# Interface substitutions in a minibinder against a bacterial thioesterase

The starting design was an 83-residue minibinder that rested helices 1 and 4 against its target, a bacterial thioesterase. All structures and binding outcomes described here were computed rather than measured.

Target sequence: MLSREQIKFRDSFSSSLKQRLFYFKNLPMALISGIKLIRLDEEKSVAEVPYRWRNKNPFKSMYFAVLSMAAELSTGAPALLALKGTNADVVLIIVGLKANFVKKATTKITFTCEDFAVFSQALPQLREVNDTVEVTAKTIGKDANDDEVANFEFTWSFKLRS

Starting design: GEEEMAEAFARARGIMQQFVPAFESPEVAELAANVYSLKDFEKLLKKARKQAKKLGTEPANDDLELFERLYEVFKALEASLSQ

Binder residues A8, R11, I15, L70, V73 and F74 surrounded target F24, while binder I15 and F19 met target I32. On helix 4, the stretch from E58 to L66, rich in acidic residues, faced target R52, W53 and R54. Farther along, binder A76 and L77 touched target L17 and L21, respectively. Each round was compared with the parent sequence, the best design up to that point.

## Round 1: I15→T and L70→G

This variant showed far poorer predicted binding. Binder I15 and L70 had both contacted target F24, with I15 also reaching target I32, but the variant could not be placed reliably. Loss of hydrophobic bulk was a plausible cause, though the two effects could not be separated.

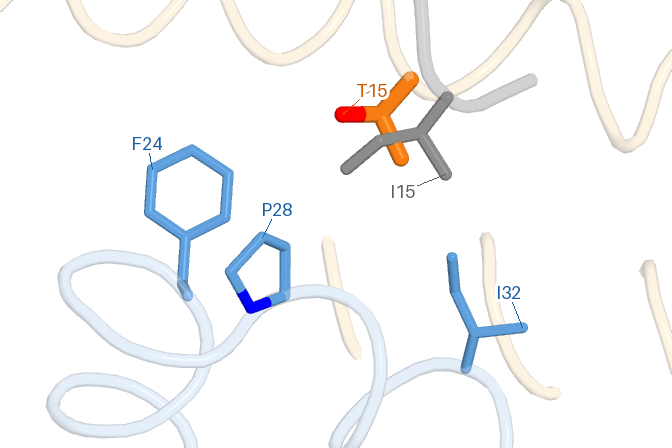
Binder I15→T is shown with the old side chain in gray, the new one in orange, and target F24, P28 and I32 in blue. Dashes in these pictures mark polar contacts in a single prediction; only those that persist from model to model count as bonds in the text.

## Round 2: S80→E

The predicted affinity conferred by S80→E roughly equalled that of the parent sequence. Serine had made no lasting contact, and glutamate only grazed target L21 and K25, suggesting a peripheral position. The substitution was not kept.

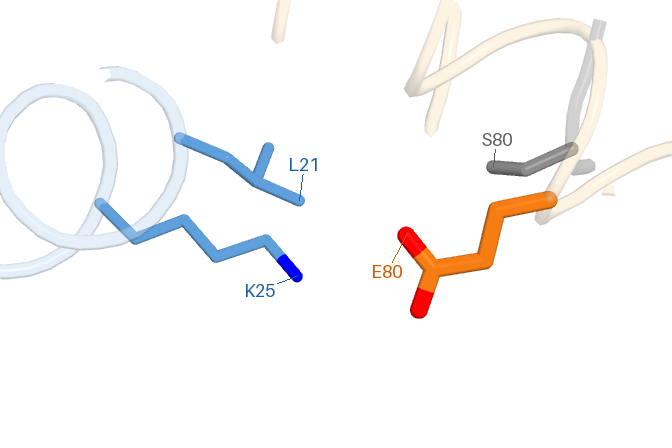
Binder S80→E is shown with target L21 and K25.

## Round 3: D63→T

The D63→T variant was expected to bind far better and became the parent sequence. Aspartate had formed a salt bridge with target R54, whereas threonine merely brushed target W53. However, target R54 gained a salt bridge with binder E65 and contact with binder F19, and E65 also settled against target R52. This rearrangement may have outweighed the loss of both the original bridge and binder D62's hydrogen bond to the target W53 backbone.

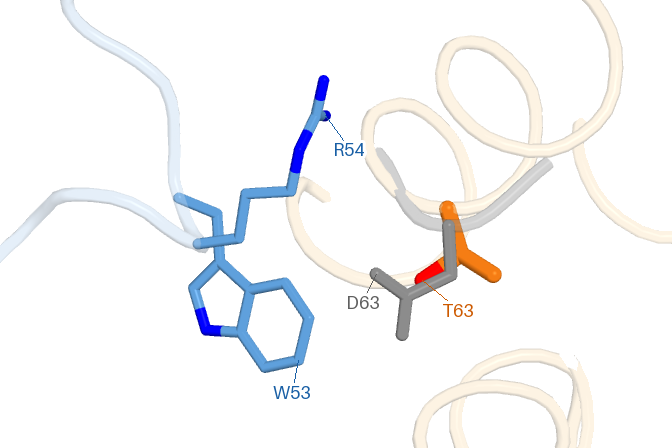
Binder D63→T is shown with target W53 and R54.

## Round 4: D62→F

The D62→F variant showed much poorer computed binding. Binder D62 had lain against target R52, W53 and R54, forming salt bridges with the arginines and hydrogen bonds with R54. With phenylalanine, no dependable binding arrangement emerged, presumably because an uncharged ring could not replace the carboxylate.

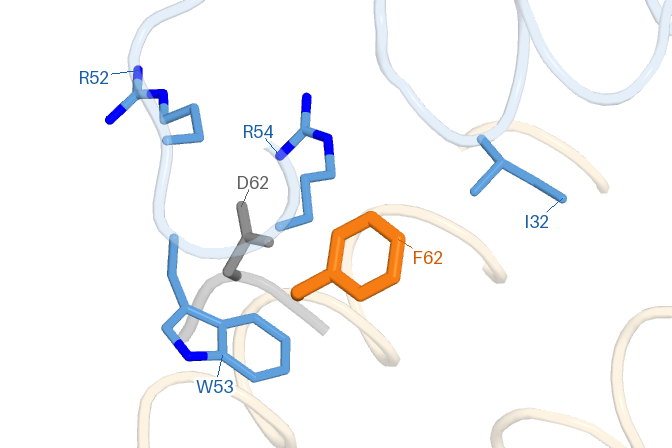
Binder D62→F is shown with target I32, R52, W53 and R54.

## Round 5: R69→T

The modelled affinity conferred by R69→T exceeded that of the parent sequence, and the substitution was carried forward. Binder R69 had touched target R20 and L31, with its positive charge close to target R20 and R54. The smaller, neutral threonine kept contact with R20 and probably relieved the repulsion.

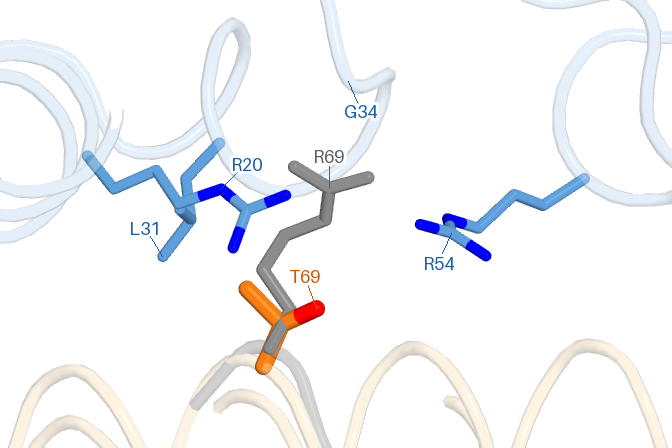
Binder R69→T is shown with target R20, L31, G34 and R54.

## Round 6: D62→N

The D62→N variant was predicted to bind far worse. Asparagine still touched target R52 and W53 and hydrogen-bonded to target R54, but lost the salt bridge to R54 and the hydrogen bond to its backbone. Binder L66 also lost contact with that arginine. Because asparagine is close to aspartate in size, the result pointed to the importance of charge.

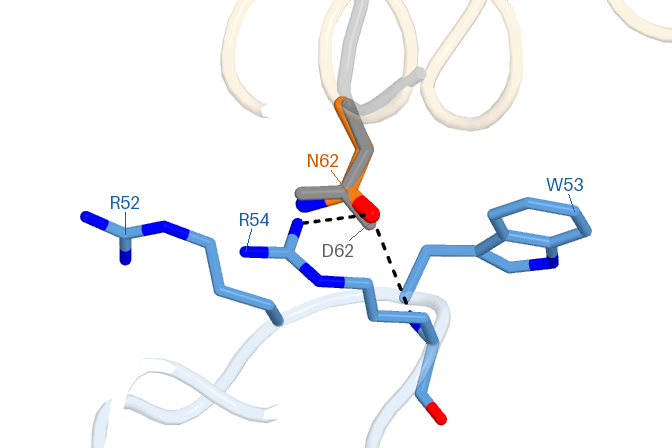
Binder D62→N is shown with target R52, W53 and R54.

## Round 7: R11→L and E58→D

This pair showed far poorer modelled binding. Leucine preserved binder R11's contact with target F24, but not its hydrogen bonds to the backbone of target F24 and K25. Binder E58 had leaned on target W53 and formed a salt bridge with target K56, and the shorter aspartate scarcely reached either. Either substitution could have been responsible.

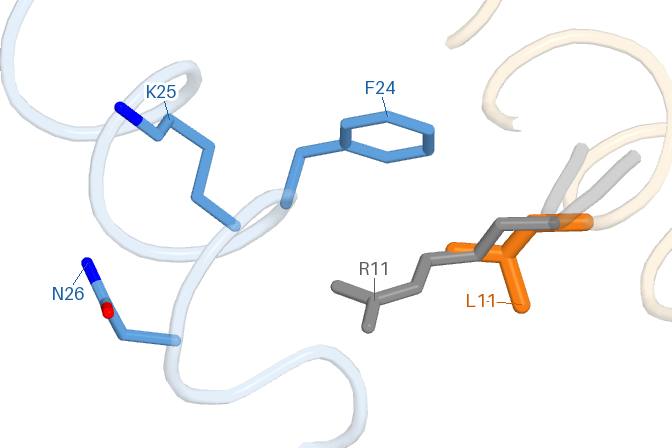
Binder R11→L is shown with target F24, K25 and N26.

## Round 8: P59→L

The computed affinity conferred by P59→L fell far below that of the parent sequence. Both proline and leucine contacted target W53, but binder F19 lost its contacts with target I32 and R54. The rigid proline may have helped set the binder's orientation.

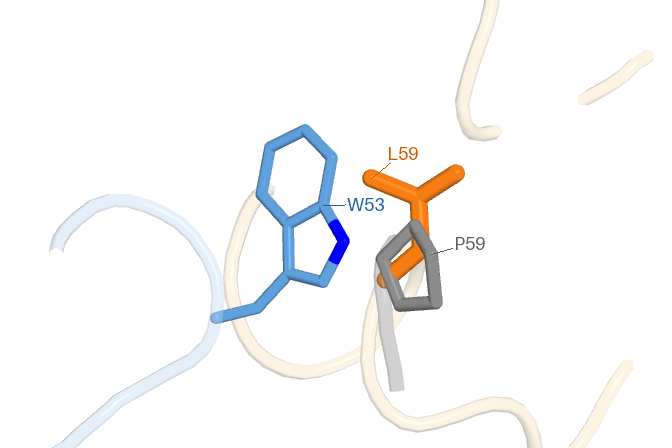
Binder P59→L is shown with target W53.

## Round 9: D62→L and A76→L

This variant was expected to bind far worse, and its position on the target was uncertain. Leucine could not supply binder D62's salt bridge to target R54, consistent with the earlier losses at that position. The effect of enlarging binder A76, which had touched target L17, was not isolated.

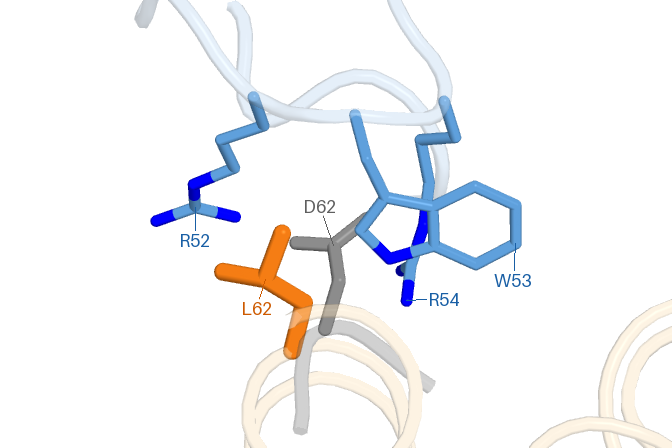
Binder D62→L is shown with target R52, W53 and R54.

## Round 10: R11→W and V73→W

The double tryptophan variant showed much poorer predicted binding and yielded no reliable complex. Binder R11 had hydrogen-bonded to the backbone of target F24 and K25, while binder V73 had nestled among target R20, L21 and F24. Lost hydrogen bonds, crowding or both might have accounted for the result.

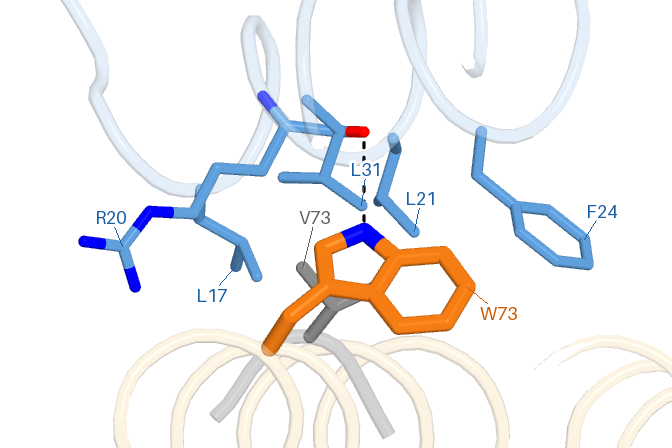
Binder V73→W is shown with target L17, R20, L21, F24 and L31.

## Round 11: F19→N

The predicted affinity with F19→N trailed that of the parent sequence by a wide margin. Phenylalanine had spanned target I32 and R54, whereas asparagine made no persistent contact. Binder E65 also lost its salt bridge with target R54, suggesting that the ring had both covered a hydrophobic surface and helped position the arginine.

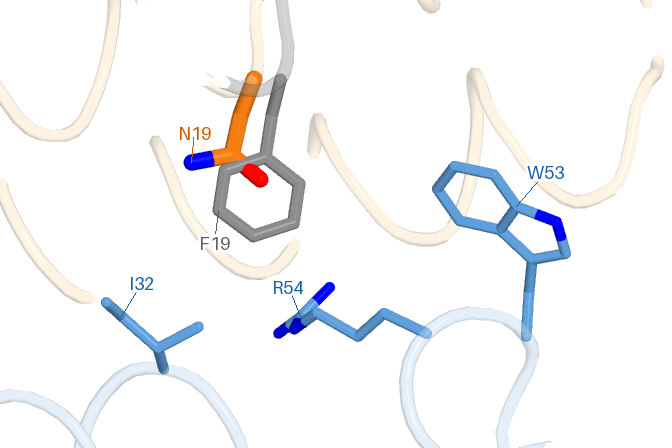
Binder F19→N is shown with target I32, W53 and R54.

## Round 12: M16→L and F74→V

This variant was predicted to bind better, and both substitutions entered the parent sequence. Binder position 16 had no stable target contact before or after, and valine at 74 retained the contact with target F24. New contacts joined binder A12 to target F24 and binder R11 to target K25. Helix 1 may have seated more closely, but neither substitution could be credited alone.

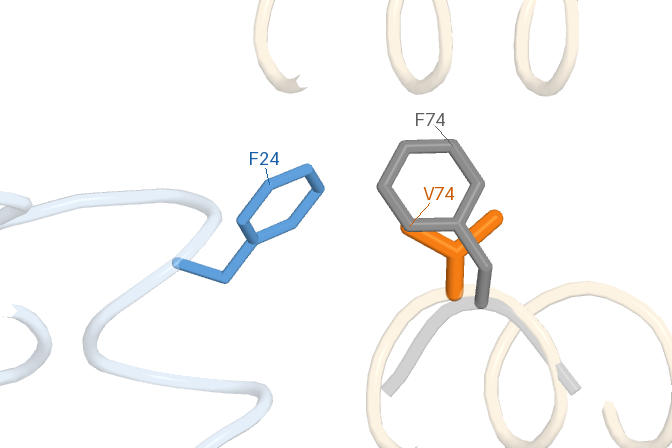
Binder F74→V is shown with target F24.

## Round 13: P59→L and E72→P

This combination showed far poorer computed binding. Leucine again maintained contact with target W53, but proline at 72 removed a salt bridge to target R20, and binder D62 lost its bridge to target R52. Proline might have distorted helix 4, although P59→L alone had already caused a large decline in an earlier parent sequence.

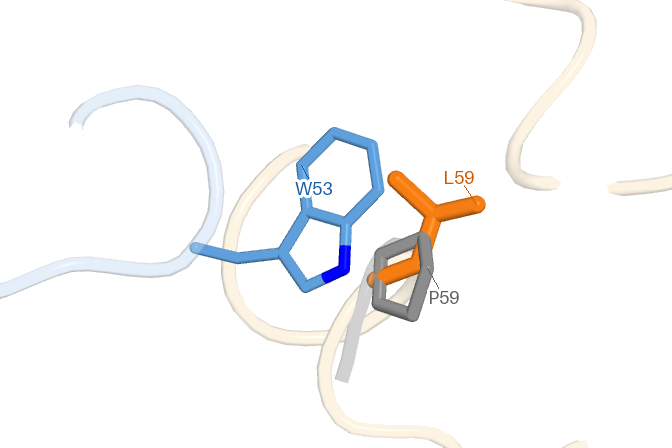
Binder P59→L is shown with target W53.

## Round 14: A8→D and V73→F

The modelled affinity of this variant lagged far behind that of the parent sequence. Aspartate at 8 kept alanine's contact with target F24 but put a charge against the nonpolar ring. Phenylalanine at 73 still touched target R20 but exchanged target L21 and F24 for L31, and binder R11 lost its hydrogen bond to the target K25 backbone. The added charge or the added bulk could have disturbed the fit.

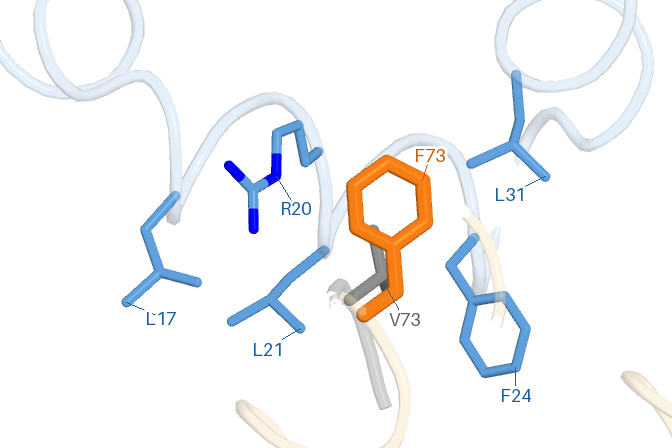
Binder V73→F is shown with target L17, R20, L21, F24 and L31.

## Round 15: D62→Q

The D62→Q variant was expected to bind worse. Glutamine touched target R52 and hydrogen-bonded to the target W53 backbone, but lacked aspartate's salt bridges to target R52 and R54. The bridge from binder E65 to target R54 also disappeared. Neutral hydrogen bonding again appeared insufficient to replace the charge.

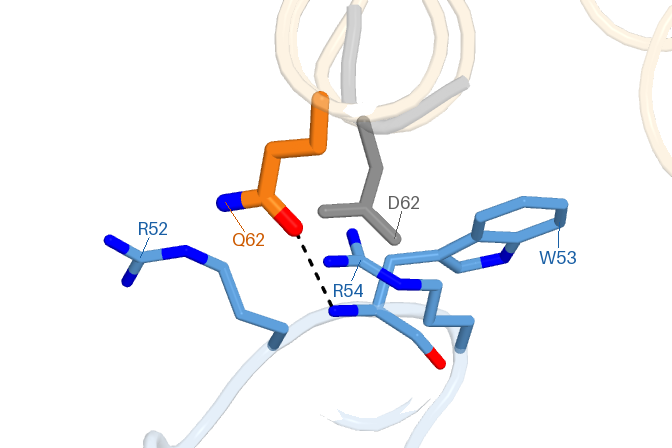
Binder D62→Q is shown with target R52, W53 and R54.

## Round 16: E72→K

The E72→K variant showed essentially unchanged predicted binding and was not retained. Glutamate's salt bridge with target R20 was lost, and lysine only skimmed target L17 and R20. That bridge apparently contributed little.

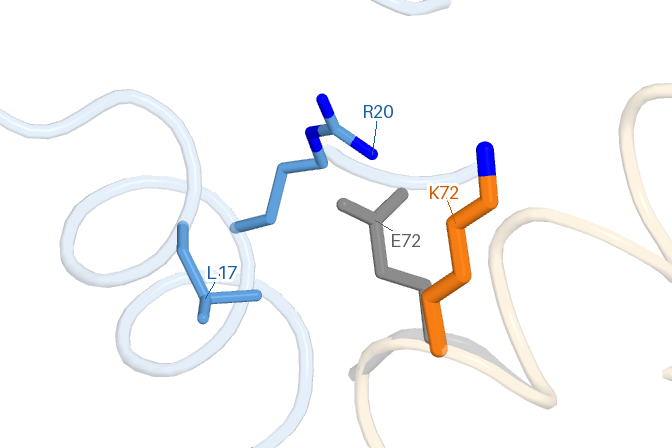
Binder E72→K is shown with target L17 and R20.

## Final design: M16→L, D63→T, R69→T and F74→V

The best design was the round 12 variant. It had a confidently modelled interface and was predicted to bind far better than the starting design.

Final sequence: GEEEMAEAFARARGILQQFVPAFESPEVAELAANVYSLKDFEKLLKKARKQAKKLGTEPANDTLELFETLYEVVKALEASLSQ

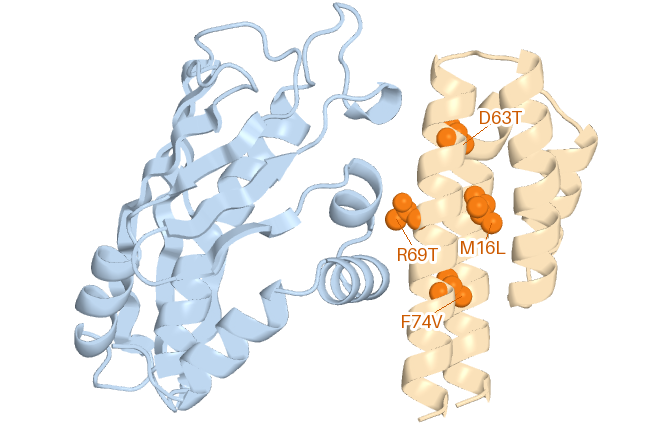
The final complex is shown with the target in pale blue, the binder in pale orange, and the side chains that differ from the start as orange spheres.

At target R52, W53 and R54, the predictions favored a short, negatively charged aspartate at binder position 62, accompanied by glutamate at 65, proline at 59 and an aromatic ring at 19 that also covered target I32. Small, neutral threonine was preferred over aspartate at binder 63 and over arginine at 69. Around target F24, the favored binder had nonpolar side chains, compact at 8, 12, 73 and 74 and larger at 70, with I15 against target I32. It also kept the long, charged R11 and E58 for backbone hydrogen bonds and a salt bridge, respectively. Support for these last two groups came only from contacts and paired substitutions.

The predictions argued against removing the charge at binder 62, placing a positive charge at 69, making 19 small and polar, or exchanging P59 for leucine. With less certainty, they also disfavored bulky aromatic side chains at binder 73.